# Mutating a nanobody against a methionine sulfoxide reductase

The target was peptide-methionine (S)-S-oxide reductase from Paenibacillus, possibly a single domain of it.

Target sequence: MIDIQVYNPKWAEQFEQIKHILTKQLQELMLHIEHVGSTSIVEQIAKPILDIVVVIPSRQQLPEVITALSLLGYHYRGDLGVEGREAFGRIDDYVPWQPDQQVWMNQHLYVCAQDNLELHRHLTFRNYLRQHLDEVIAYGQLKQQIIKQTEDREQYTILKTDFVEGILAKANRSSF

Starting nanobody, numbered sequentially along the chain like the target: EVQLVESGGGLVQAGGSLRLSCVASGINLEDSTLAWYRQPPGNERDWVATIKERRLYYADSVKGRFTVSRDNAKNTLYLQMNSLEPEDTATYYCWDNNNFIWGQGTLVTVSS

The two are predicted to dock like this:
Amino acid sequence: MIDIQVYNPKWAEQFEQIKHILTKQLQELMLHIEHVGSTSIVEQIAKPILDIVVVIPSRQQLPEVITALSLLGYHYRGDLGVEGREAFGRIDDYVPWQPDQQVWMNQHLYVCAQDNLELHRHLTFRNYLRQHLDEVIAYGQLKQQIIKQTEDREQYTILKTDFVEGILAKANRSSF
Amino acid sequence: EVQLVESGGGLVQAGGSLRLSCVASGINLEDSTLAWYRQPPGNERDWVATIKERRLYYADSVKGRFTVSRDNAKNTLYLQMNSLEPEDTATYYCWDNNNFIWGQGTLVTVSS
Repeated sequence: MIDIQVYNPKWAEQFEQIKHILTKQLQELMLHIEHVGSTSIVEQIAKPILDIVVVIPSRQQLPEVITALSLLGYHYRGDLGVEGREAFGRIDDYVPWQPDQQVWMNQHLYVCAQDNLELHRHLTFRNYLRQHLDEVIAYGQLKQQIIKQTEDREQYTILKTDFVEGILAKANRSSF
Repeated sequence: EVQLVESGGGLVQAGGSLRLSCVASGINLEDSTLAWYRQPPGNERDWVATIKERRLYYADSVKGRFTVSRDNAKNTLYLQMNSLEPEDTATYYCWDNNNFIWGQGTLVTVSS
């Protein structure tokens, strides 16, 4: 089921709360935590799922990160076919676990080394759209058109690929 | 445009020391997460050290022998390499995490 919503400022608010929890848990294991994907872009219509990347110095920290995240209720799922982007699932809707047992939004949590190319692509896409409202509107229109064509999540992702690659190409020309 | 330029590489005997520099232009290094990597001949690029604000991270292979630091006034990242071993032979690159930019590299050769 593809549920696309207008941008909700609570997406950024929940991200910041989760980032704070992750920062306390991971401390000196990590470098920083990034909000990526459509929920990180003001005015972007999106599925209400937070895409979160924990950035670490290198894969040398990954075993300790896996252990630390497990204490919050995240379980390691491997890279799921995306080299160097380590995916984590949630045991339940209360993850990351806190004493007050808050229910959180759906999340895709990833861990990447700082030099990971997929991480760079996520950041480049986000940063470009944050600066270009016309592209945010165009992306939203594309998403609405795709939903009329299919309810398959895999097909939805495939149909966005040309737009995503186009944005990355534009961002690279702007940097040079 | 952001640029990173390494210098200080050269030939050194095992047990010796070298200090590498990475001078940045187009960015303020004070706010950046910065790293050193090295690429041994015929091998992949390996992480060496990272500096983020006041936190220092080191690969196990260099811990205790290498020190990363920066001089914000000179917009320069440093790598002090002591007790060098032949396996430290590599091209050393600086890396700016914030801009995803590599330097050009500087060759370090450690002879036995």

All structures and changes in binding below came from computation, not from experiment.

1. The first mutation was Ala35→His in the nanobody's CDR1, where alanine only grazed the target's Gln114. Given this mutation, the nanobody was predicted to bind far worse, and the starting design stayed as the reference. No reliable pose emerged, so there were no new contacts to inspect. A rigid imidazole ring may have been hard to fit where only a methyl group had been.

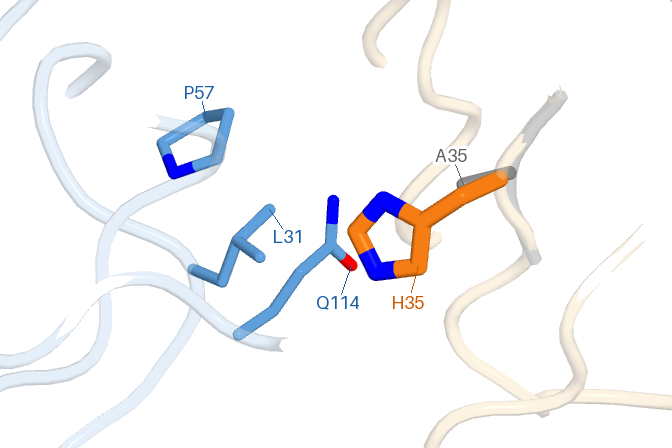
Ala35→His laid onto the earlier pose near target Leu31, Pro57 and Gln114, with the old side chain gray, the new one orange and the target's residues blue. Only one of the repeated predictions is pictured each time, with dashes for its possible hydrogen bonds; the text goes by what most predictions agree on, which may be fewer bonds.

2. Next came Asn97→Met in CDR3, where asparagine made only glancing contact with the target's His32 and Gln114. In a word, the prediction was better, and by a large margin, so this variant became the reference. Methionine packed against both residues and reached the target's Val55, while the nanobody's Phe100 picked up target Leu117. A longer, flexible, nonpolar side chain probably covered surface that the short amide had left unused.

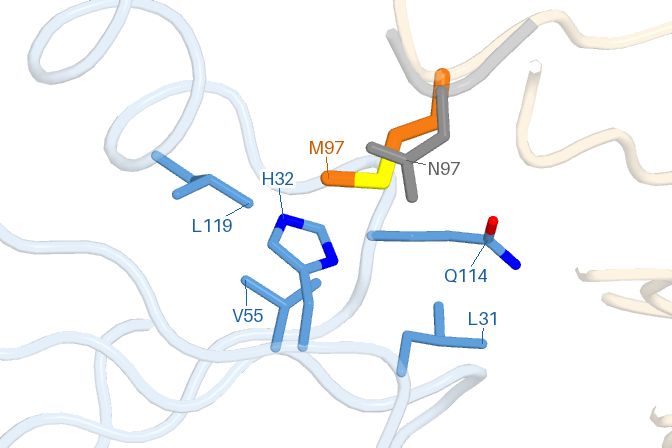
Asn97→Met with target Leu31, His32, Val55, Gln114 and Leu119.

3. Thr50→Tyr replaced a CDR2 threonine that hydrogen-bonded to the target's Gln114. Predicted affinity worsened sharply, and the mutation was dropped. The variant had no convincing pose. Tyrosine also has a hydroxyl, but carries it at the far end of a ring, so it probably could not keep the short-range bond and may have crowded the interface.

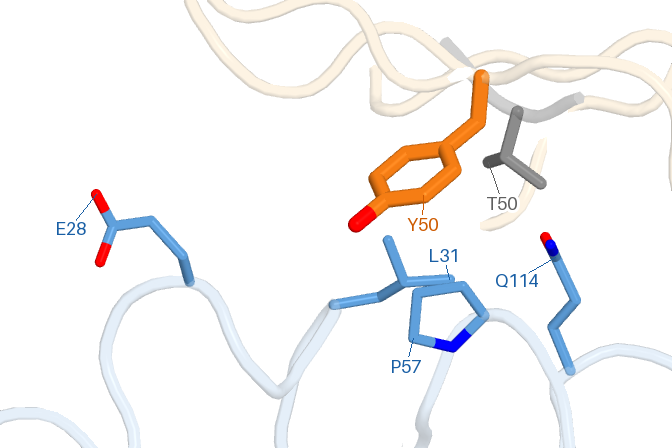
Thr50→Tyr with target Glu28, Leu31, Pro57 and Gln114.

4. This variant paired Tyr58→Phe in CDR2 with Phe100→Asn in CDR3. Tyr58 had hydrogen-bonded through its backbone to the target's Gln60, and Phe100 had rested against target Asp115, Leu117 and His120. The computed verdict was strongly detrimental, leaving the reference unchanged. No dependable pose was found. A backbone bond need not depend on tyrosine's hydroxyl, so losing the ring at position 100 seemed the likelier cause, though the pair could not be separated.

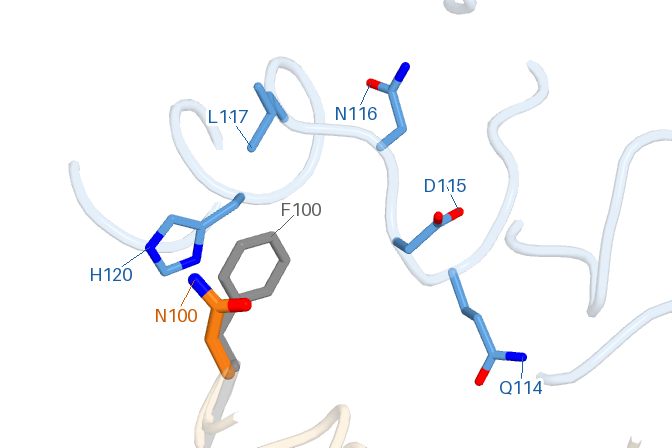
Phe100→Asn laid onto the earlier pose beside target Gln114, Asp115, Asn116, Leu117 and His120.

5. Phe100→Ile changed only the ring that lay on the target's Asp115, Leu117 and His120. With isoleucine in the sequence, expected affinity was lower, and phenylalanine stayed. Of those three partners, isoleucine kept just His120, which the nanobody's Trp95 now also touched. Being hydrophobic was apparently not enough, as a branched side chain could not cover the same ground as a flat ring.

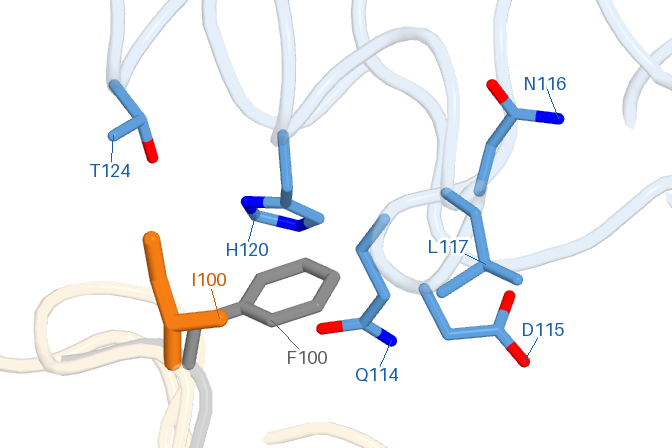
Phe100→Ile with target Gln114, Asp115, Asn116, Leu117, His120 and Thr124.

6. Ala35→Gln came together with Trp95→His in CDR3. The alanine had brushed the target's Gln114, while the tryptophan had packed on target Gln114 and Asp115. With both mutations, the nanobody was expected to bind much more weakly, and neither was kept. Gln35 formed a hydrogen bond to Gln114, but His95 held no stable contact and the pose shifted. In the nanobody's framework, Tyr37 traded target Asp115 for His120 and a bond to the Gln114 backbone, while Trp47 left target Pro57 and Ser58 and bonded to Gln114. The new hydrogen bonds seemingly did not make up for the lost packing, though either mutation could have caused the shift.

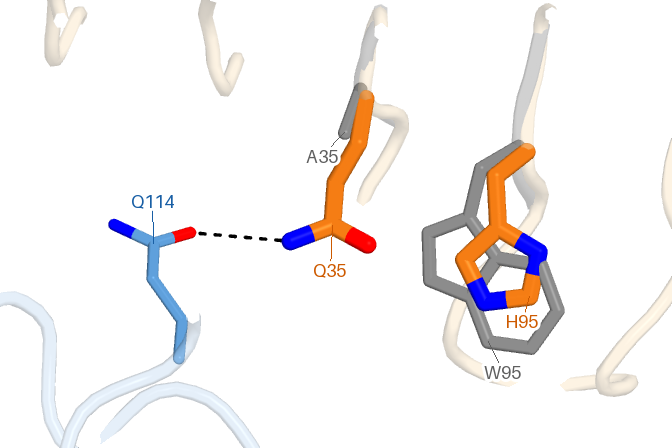
Trp95→His and Ala35→Gln beside target Gln114, with the earlier nanobody laid onto the variant's pose.

7. Ala59→Phe in CDR2 was combined with Phe100→Gly. Ala59 had scarcely reached the target's Gln60, whereas Phe100 had covered target Asp115, Leu117 and His120. The short summary of the prediction was much worse, so the reference stood. The variant could not be placed with confidence. Glycine removed the side chain at position 100 and may have loosened the loop, but the added bulk at 59 could also have contributed.

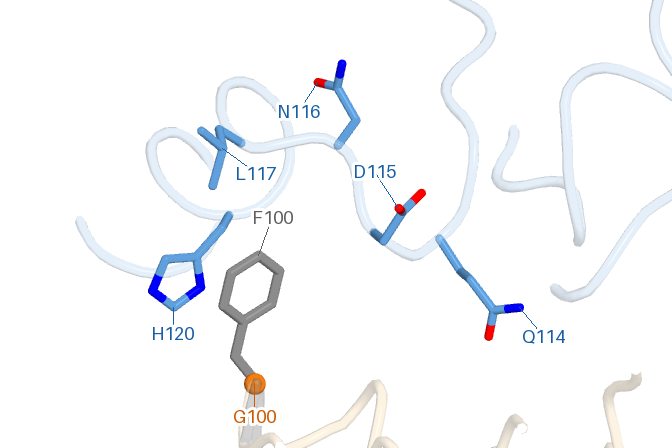
Phe100→Gly laid onto the earlier pose beside target Gln114, Asp115, Asn116, Leu117 and His120.

8. Phe100→Tyr added one hydroxyl to the ring that contacted the target's Asp115, Leu117 and His120. Modelled affinity fell steeply, and the mutation was set aside. Tyrosine retained only His120. The hydroxyl may have lacked room or a bonding partner, pushing the ring out of position. Isoleucine had lost the same contacts at a smaller cost, so the contacts alone did not explain the size of the drop.

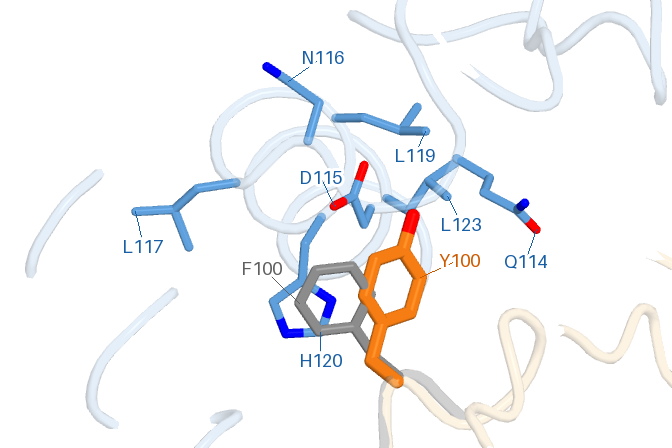
Phe100→Tyr with target Gln114, Asp115, Asn116, Leu117, Leu119, His120 and Leu123.

9. Lys52→Phe and Arg55→Lys both lay in CDR2. Lys52 had leaned on the target's Leu31, and Arg55 had packed on target Glu28 while hydrogen-bonding to the backbone of target Met30 and Leu31. The computed verdict was inconsequential, and the reference was retained. Phe52 packed on Leu31 and the neighboring His32, while Lys55 lost the backbone bonds and only skimmed target Gln27 and Glu28. Extra packing may have offset the lost bonds, or neither position mattered much.

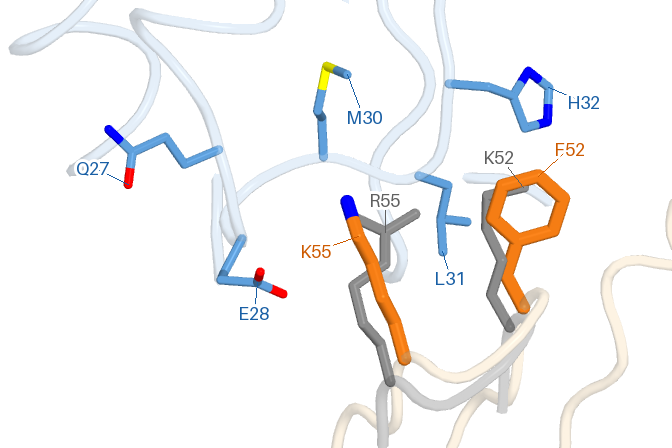
Arg55→Lys and Lys52→Phe with target Gln27, Glu28, Met30, Leu31 and His32.

10. Tyr57→Gln in CDR2 was tested alongside Phe100→Tyr. Tyr57 had lain against the target's Leu31 and Pro57 and bonded to the backbone of target Met30, while Phe100 had its contacts with target Asp115, Leu117 and His120. Once both were in place, predicted affinity was far lower, and the pair was discarded. No trustworthy pose remained. Tyr100 had already been very costly alone, so this result said little about glutamine at 57.

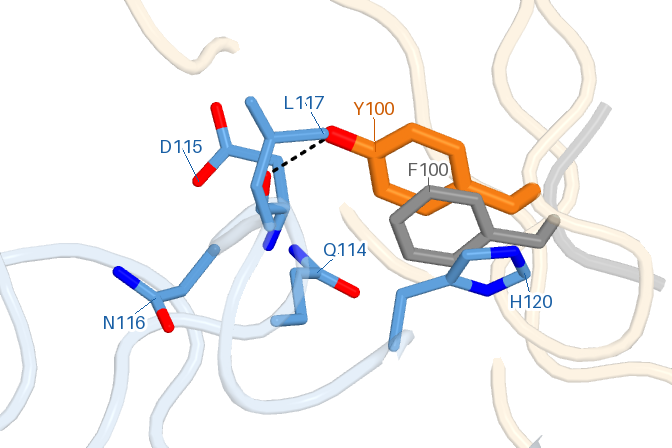
Phe100→Tyr with target Gln114, Asp115, Asn116, Leu117 and His120.

11. Thr50→Phe and Tyr57→Gly moved aromatic bulk from one CDR2 position to another. Thr50 had bonded to the target's Gln114, and Tyr57 had engaged target Met30, Leu31 and Pro57. So altered, the nanobody was predicted to bind far less well, and the reference did not change. There was no credible pose. The result matched the earlier trouble with a ring at position 50, although stripping away Tyr57's packing may have hurt too.

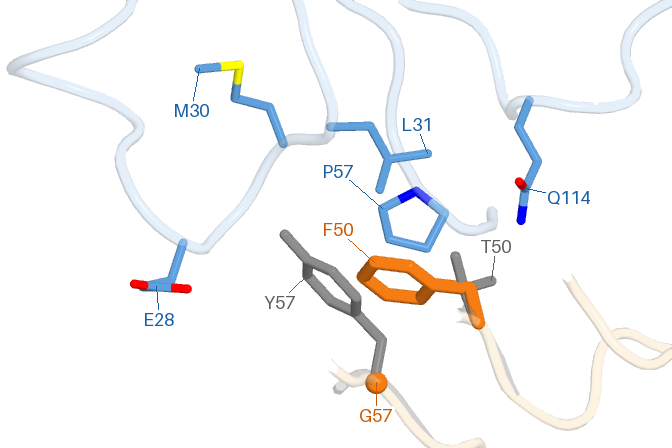
Thr50→Phe and Tyr57→Gly laid onto the earlier pose near target Glu28, Met30, Leu31, Pro57 and Gln114.

12. Thr33→Arg replaced a CDR1 threonine that sat against the target's Leu31. The prediction, in one word, was worse, so threonine remained. Arginine packed on target His32 instead. Elsewhere in the nanobody, Tyr37 gained a hydrogen bond to target Gln114, and Lys52 gained one to the Leu31 backbone. The contacts did not readily explain the decline, though a long, charged side chain may have suited the spot beside leucine less well than a compact one.

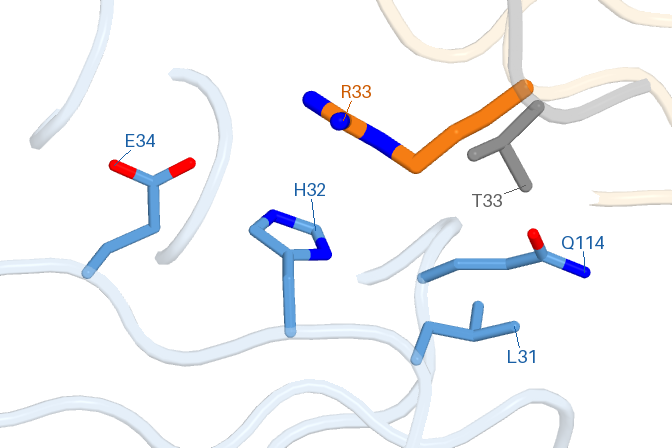
Thr33→Arg with target Leu31, His32, Glu34 and Gln114.

13. Ala35→Asn was paired with Met97→Tyr. The alanine had made only faint contact with the target's Gln114, and the methionine had packed on target His32, Val55 and Gln114. Predicted affinity improved, and this variant became the reference with both mutations. Asn35 hydrogen-bonded to Gln114. Tyr97 kept all of methionine's partners, reached target Leu123 and bonded to target Glu34. The nanobody's Thr33 gained a bond to His32, while its Lys52 packed on His32 and bonded to the backbone of target Leu31. Tyrosine plausibly suited a nonpolar patch with an acid at its edge, and asparagine may have been small enough to bond without crowding. Neither was tested alone, so the credit could not be divided.

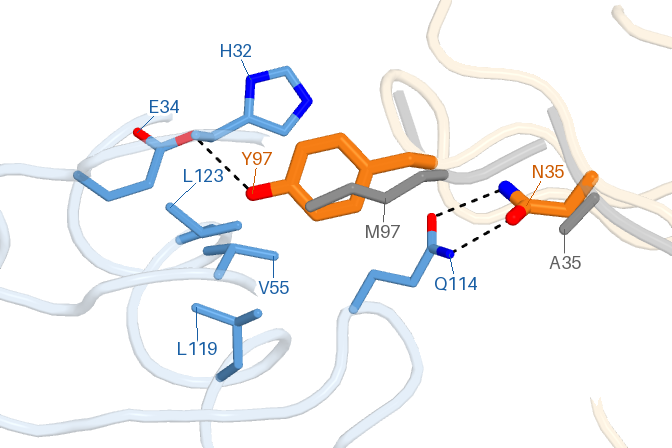
Met97→Tyr and Ala35→Asn with target His32, Glu34, Val55, Gln114, Leu119 and Leu123.

14. Trp95→Thr and Tyr97→Lys exchanged two CDR3 aromatics. Trp95 had rested on the target's Gln114 and Asp115, while Tyr97 had packed on target His32, Val55, Gln114 and Leu123 and bonded to Glu34. The modelled effect was severely detrimental, and both aromatics stayed. Neither new residue kept a lasting contact, even though lysine could in principle have paired with Glu34. The nanobody's Thr33 and Lys52 also lost their contacts with His32, and its Thr50 came away from target Leu31. The two rings probably supplied packing that also held neighboring residues in place.

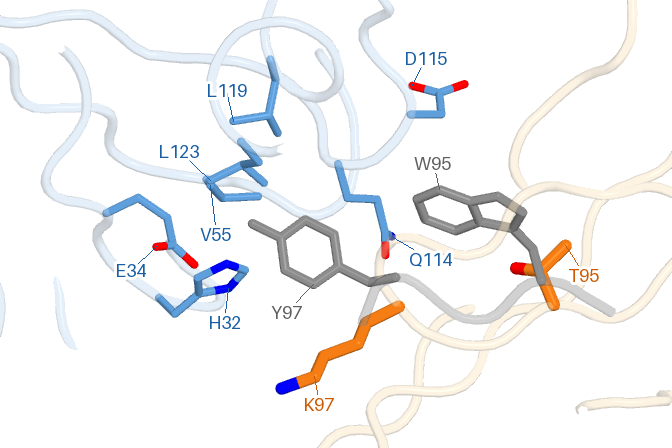
Tyr97→Lys and Trp95→Thr with target His32, Glu34, Val55, Gln114, Asp115, Leu119 and Leu123.

15. Lys52→Leu and Tyr57→Phe removed two polar groups from CDR2. Lys52 had packed on the target's Leu31 and His32 and bonded to the Leu31 backbone. Tyr57 had packed on target Glu28, Leu31 and Pro57 and bonded to the backbone of Glu28 and target Met30. With these mutations, expected affinity was essentially unchanged, and the reference was kept. Leu52 still touched Leu31 and His32, and Phe57 still touched Leu31 and Pro57, but the hydrogen bonds and the Glu28 contact were gone. This suggested that nonpolar packing mattered more here than the bonds, which water might readily replace.

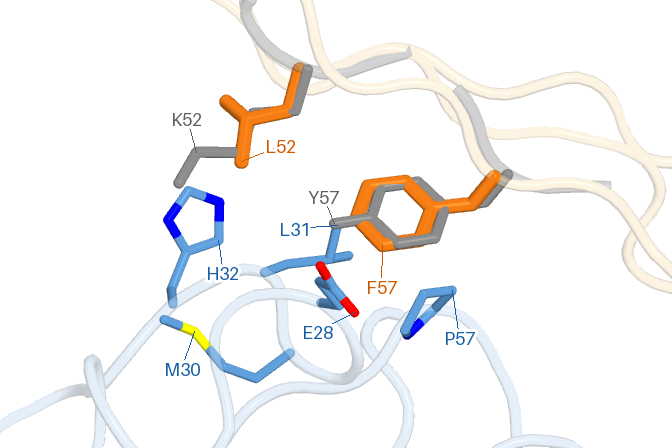
Tyr57→Phe and Lys52→Leu with target Glu28, Met30, Leu31, His32 and Pro57.

The best design overall was variant 13, which differed from the start by Ala35→Asn and Asn97→Tyr. It was predicted to bind far better than the starting nanobody, with a confidently modelled interface.

Final sequence: EVQLVESGGGLVQAGGSLRLSCVASGINLEDSTLNWYRQPPGNERDWVATIKERRLYYADSVKGRFTVSRDNAKNTLYLQMNSLEPEDTATYYCWDYNNFIWGQGTLVTVSS

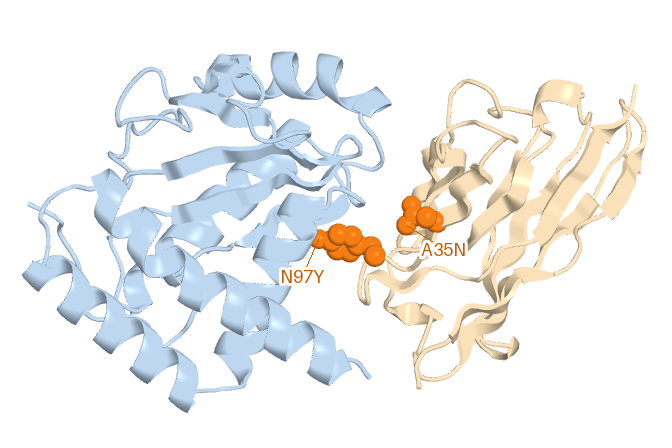
The whole final complex, with the target pale blue, the nanobody pale orange and the side chains that differ from the start shown as orange spheres.

For this target, the predictions favored large, uncharged side chains at three CDR3 positions. Position 97 needed to reach the target's His32, Val55 and Gln114, which methionine did and tyrosine extended to Glu34 and Leu123. Position 100 did best as phenylalanine against target Asp115 and His120, with even isoleucine and tyrosine falling short. Tryptophan at 95 covered target Gln114 and Asp115, although it was only ever replaced alongside another mutation.

Around the target's Gln114 and Leu31, the predictions favored small polar residues in the nanobody: Thr33, Thr50 and, together with Tyr97, Asn35. CDR2 was more forgiving at 52, 55 and 57, where paired mutations that preserved packing on Leu31 were about neutral, and phenylalanine could serve at 57. Framework Tyr37, Trp47 and Asp60 also contacted the target but were never varied. The changes to avoid, by these predictions, were rings at 35 or 50, arginine at 33, and trading the CDR3 aromatics for smaller or more polar residues.